Designing a minibinder for nucleolar pre-ribosomal-associated protein 1

The target is a sequence from isoform 2 of nucleolar pre-ribosomal-associated protein 1. Its site is mostly helical, with a few adjoining loops. All structures and effects on binding are computed, and none has been tested experimentally.

Target sequence: MGVPKRKASEGPSSAASPAGTVKRTRAEEFTGVRFKTLLKDAQGPGPALEAFVSAAKKLPQEDMCDVVEGYIKISMECAEIFQLLSGEKRPESEMLLIFQAFEAILLRTASDLTHFHVVGANIVKKLLYNHMKLLCESLYASGYRMARACLDLMTAMVTQGPEAARDVCSSLDLNKKALFALVTKRDSKGVHDVRLAYIQFALSFLIAGDDNTIGQVLEIKGGSALSLGDV

Starting binder: MAEFFFRRLFEFFREAARERRRLAAELEAEREELRRELKGFSASEIEYREEQFDRAFFLSQRRYFRRFQLRFIGKIERH

The binder has 79 residues, so any residue numbered above that is the target's. Each design is compared with the best so far, called the parent sequence. The first parent is the starting binder, which cannot be placed reliably on the target.

Should Arg7Trp be considered a downgrade from the parent sequence? No, it is predicted to be a lateral move. The tryptophan, on the binder's first helix, finds no consistent partner on the target, and it is not kept.

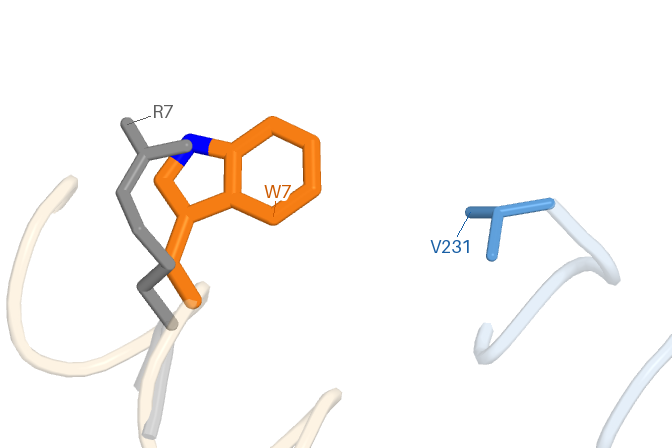
Arg7Trp is shown near target Val231, with the old side chain gray, the new one orange and target residues blue. In every panel, a dashed line is a polar contact in that particular model; the text follows the consensus of the predictions, so the two can differ.

Is a colleague right to think that Ala17Arg binds more poorly? No, it is predicted to bind more strongly. Where the parent has no reliable placement, the first-helix arginine forms a salt bridge with target Asp211, hydrogen-bonds to its backbone and lies against Ile214. A long, positive side chain probably anchors the helix at this acidic spot. This design becomes the parent sequence.

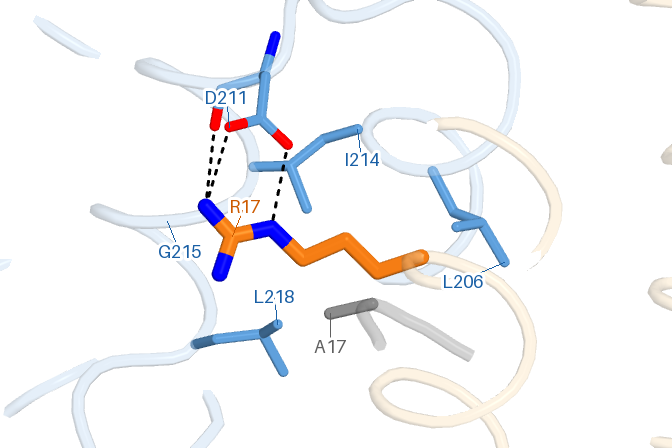
Ala17Arg is shown with target Leu206, Asp211, Ile214, Gly215 and Leu218.

Could Ala56Trp weaken the interaction? That is unlikely, as modeled binding stays similar. Neither side chain at this second-helix position keeps contact with the target, so the added bulk seems to have nothing to grip. Ala56 stays.

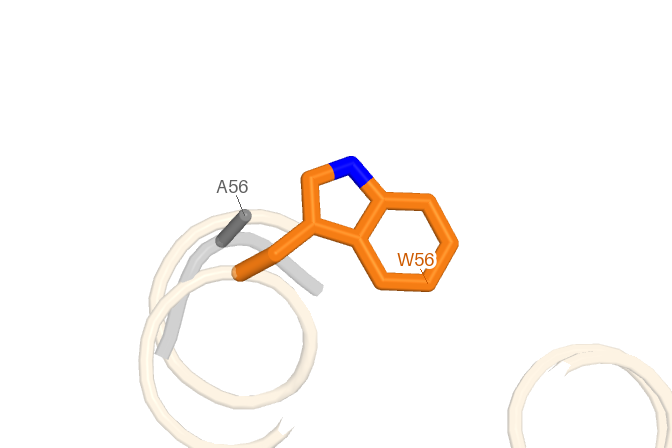
Ala56Trp is shown with the old binder laid onto the new pose and no target residue close enough to draw.

Does binding drop with Arg55Trp? Yes, it drops in the prediction. In the parent, this second-helix arginine hydrogen-bonds to the backbone of target Ala110 and rests against His117. With tryptophan the binder's placement becomes uncertain, perhaps because a rigid ring cannot reproduce that flexible polar reach. Arg55 stays.

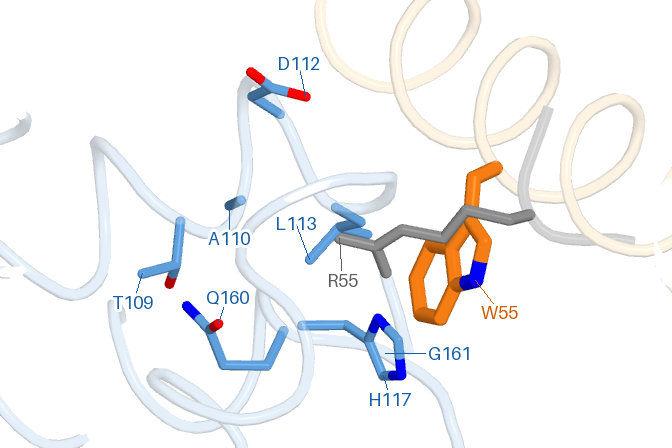
Arg55Trp is shown with target residues including Ala110, Leu113 and His117.

In deciding what to keep, should we expect Arg20Lys with Gln69Asn to bind worse? No, the pair is predicted to bind better. Lys20 retains the arginine's hydrogen bonds to the target backbone at Leu206 and Ile207, and its packing, but loses the bond to Gly209. On the second helix, the shorter Asn69 bonds to the backbone of Leu203 instead of Gln200 and no longer touches Ile207. Binder Ile73 also leaves Ile199. These contacts do not explain the gain, and neither substitution can be credited alone. Both enter the parent sequence.

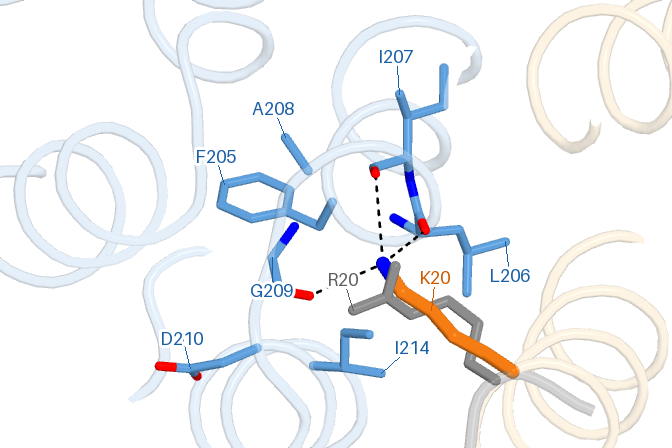
Arg20Lys is shown with target residues including Leu206, Ile207, Gly209 and Ile214.

How does binding shift, if at all, with Phe10Val and Phe13Asn? Predicted binding shifts downward. Both sit on the first helix. Phe10 lies against target Leu218 and Leu228, whereas valine meets Ile220. Phe13 spans Leu203, Leu206, Ile214, Val217, Leu218 and Leu228, of which asparagine keeps only Leu218. Smaller side chains, one of them polar, probably cover this hydrophobic patch poorly, though their effects cannot be separated. Both phenylalanines stay.

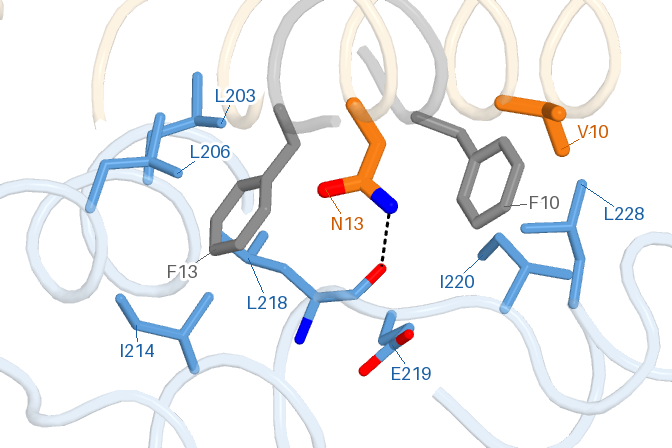
Phe10Val and Phe13Asn are shown with target residues including Leu206, Ile214, Leu218 and Leu228.

Is Arg18Glu a step down from the parent sequence? No, it is essentially level in the model. Neither residue engages the target steadily, which may be why reversing this first-helix charge matters little, even though binder Arg55 and Phe58 lose some packing. The parent is unchanged.

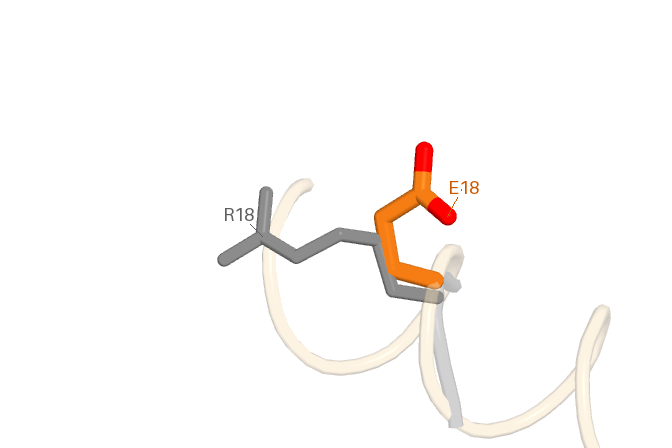
Arg18Glu is shown with no target residue near enough to draw.

Is it true that Phe6Met with Arg17Asp binds more poorly? Yes, according to the prediction. Met6, early in the first helix, keeps target Tyr198 but trades Val183 and Thr184 for Phe180, Leu226 and Leu228. Asp17 loses the salt bridge and hydrogen bond to Asp211 and only grazes nearby hydrophobic residues. Placing an acid near an acid is a plausible cause, but the methionine may contribute. Neither is kept.

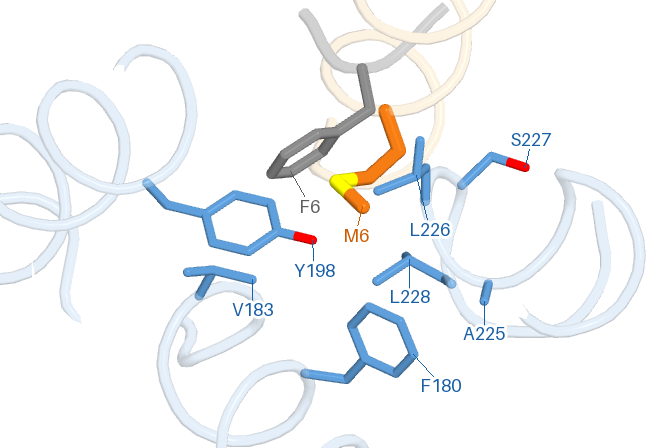
Phe6Met is shown with target residues including Phe180, Val183, Tyr198 and Leu228.

Might Ile73Ser weaken the interaction? Yes, it is expected to. The second-helix isoleucine packs against target Gln200 and Leu203, while serine offers only a hydrogen bond to Gln200. Binder Arg62 and Phe65 also lose packing. The polar bond apparently cannot repay the lost nonpolar surface, and the substitution is dropped.

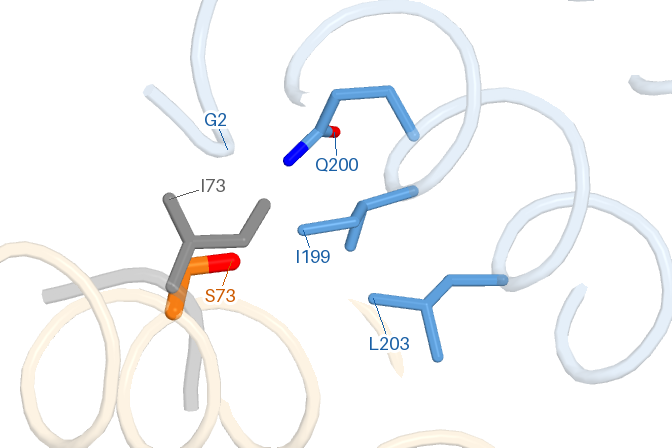
Ile73Ser is shown with target residues including Ile199, Gln200 and Leu203.

Judge Leu9Ala: does binding fall? No, predicted binding climbs. The first-helix leucine touches target Ile199 and Leu203, and alanine keeps only Ile199. However, binder Phe6, Ile73 and Ile76 now reach Ile199 too, while a few contacts elsewhere lapse. The smaller side chain may let both helices settle around that residue. This design becomes the parent sequence.

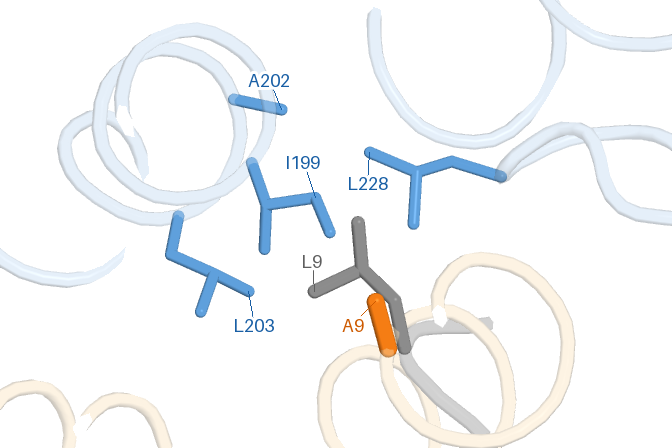
Leu9Ala is shown with target Ile199, Ala202, Leu203 and Leu228.

Should Phe4Ser with Phe12Ala bind worse than the parent sequence? Yes, it is predicted to be worse. On the first helix, position 4 has no lasting target contact either way, but Phe12 rests on Leu203 and alanine does not. That loss is the likelier cause, although it is not tested alone. Neither substitution is kept.

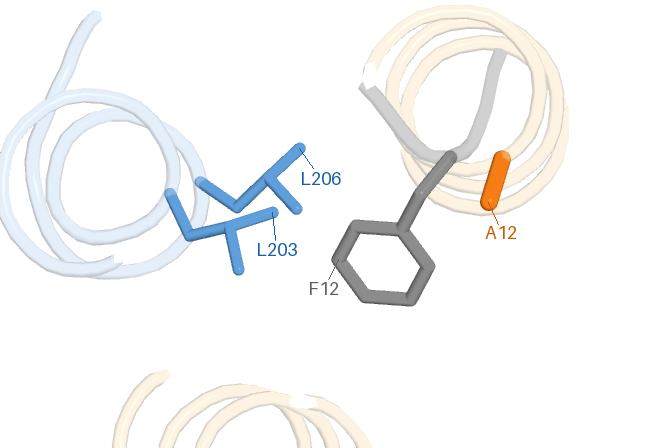
Phe12Ala is shown with target Leu203 and Leu206.

Which way, if any, does binding move with Arg17Lys? It moves downward in the model. Lysine keeps the charge but loses the bonds to target Asp211 and the packing on Ile214, merely brushing Leu206. The binder shifts, and its Phe6 leaves Tyr198 and Ile199. Charge alone seems insufficient, and arginine's reach and broad hydrogen-bonding tip probably matter. Arg17 stays.

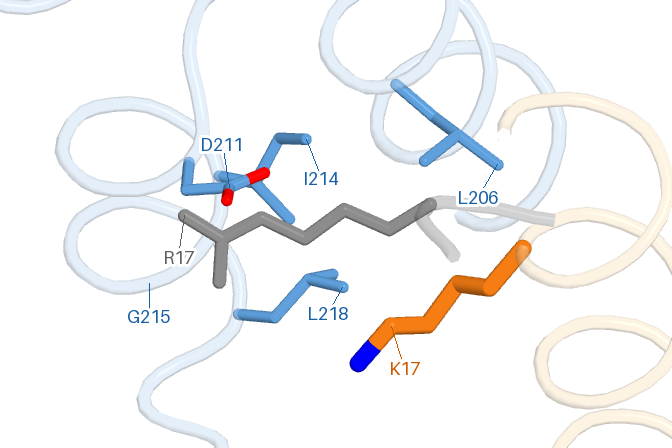
Arg17Lys is shown with target Leu206, Asp211, Ile214, Gly215 and Leu218.

Are Arg7Glu, Phe13Leu and Glu77Arg together a downgrade? No, the prediction is about even. Position 7 still has no regular partner. Leu13 gives up target Leu203 and Val217 but holds Leu206, Ile214 and Leu218, so a hydrophobic replacement may do much of phenylalanine's job. Arg77, late in the second helix, rests on Leu196 as glutamate does. Offsetting effects remain possible, and the parent is unchanged.

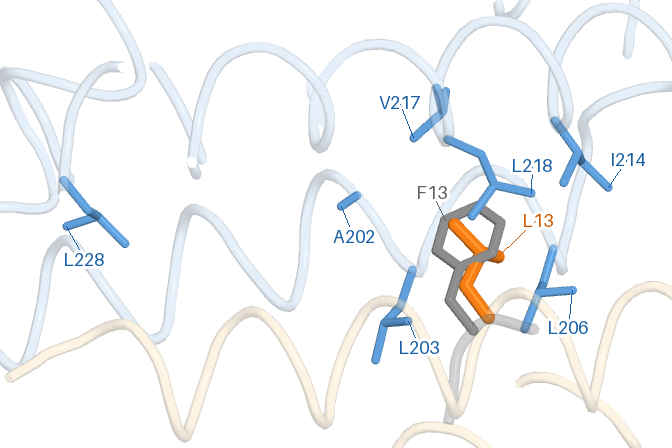
Phe13Leu is shown with target residues including Leu203, Leu206, Ile214, Val217 and Leu218.

Would a colleague be right that Arg21Leu with Glu77Val binds more poorly? Yes, predicted binding is far worse. First-helix Arg21 forms its own salt bridge to target Asp211, which leucine cannot make, and the short Val77 scarcely reaches Leu196. Binder Phe10 and Phe13 also lose hydrophobic contacts. The missing salt bridge may loosen the helix, but either substitution could be responsible. Both are discarded.

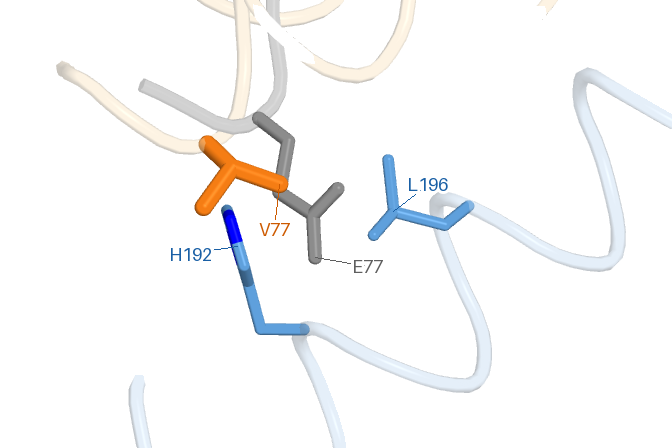
Glu77Val is shown with target His192 and Leu196.

Could Phe12His, Ala16Gly and Ile73Met together weaken the interaction? That is unlikely, as they are predicted to strengthen it. His12 keeps a ring against target Leu203, while Gly16, also on the first helix, has little of alanine's contact with Leu206. The longer, flexible Met73 retains Ile199 and Gln200 and adds Leu196. Binder Phe6, Phe10 and Phe13 pick up Arg195, Leu226 and Phe205, respectively. Broader packing may explain the gain, though no single substitution can claim it. All three are kept.

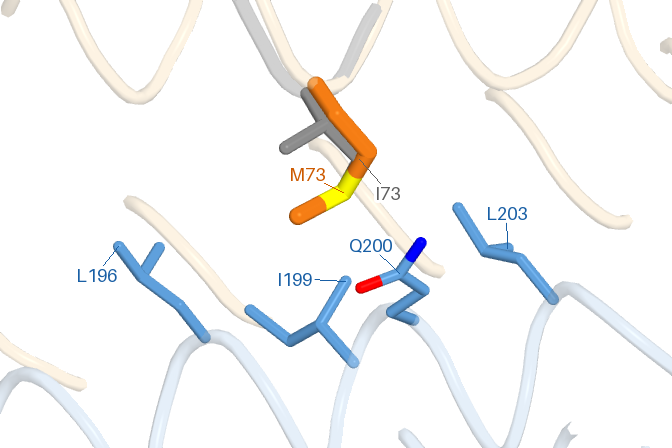
Ile73Met is shown with target Leu196, Ile199, Gln200 and Leu203.

This design is the best overall, carrying Leu9Ala, Phe12His, Ala16Gly, Ala17Arg, Arg20Lys, Gln69Asn and Ile73Met. It is predicted to bind far better than the start, with a confidently modeled interface.

Final binder: MAEFFFRRAFEHFREGRREKRRLAAELEAEREELRRELKGFSASEIEYREEQFDRAFFLSQRRYFRRFNLRFMGKIERH

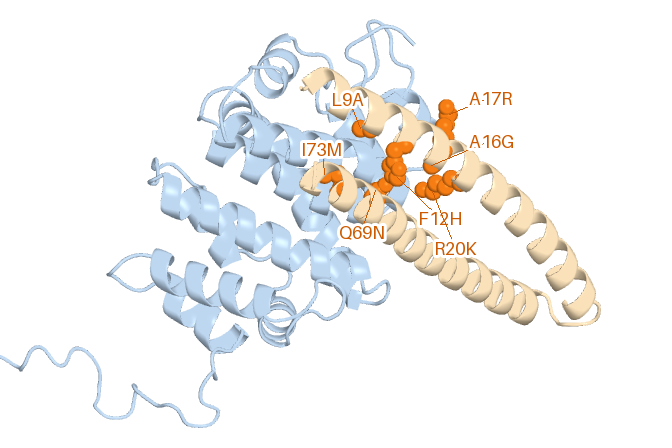
The final complex is shown with the target pale blue, the binder pale orange and side chains that differ from the start as orange spheres.

The predictions favor a binder that covers the target's hydrophobic surface and secures its polar edges. On the first helix, that means large nonpolar side chains at 6, 10 and 13, facing the area around target Tyr198, Leu206 and Leu218, with a small residue at 9 beside Ile199 and a ring at 12 against Leu203. Arginines at 17 and 21 pair with target Asp211, and Lys20 bonds to nearby backbone. On the second helix, the models favor Arg55 and Arg62 near target Ala110 and Leu113, Asn69 at the Leu203 backbone, and a sizable nonpolar residue at 73.

They disfavor lysine at 17, tryptophan at 55 and serine at 73. On evidence from combined substitutions, they also argue against an acid at 17, removing Arg21, and small side chains at 10, 12 or 13. The substitutions tried at 7, 18 and 56, which lack stable target contacts, offer no predicted gain.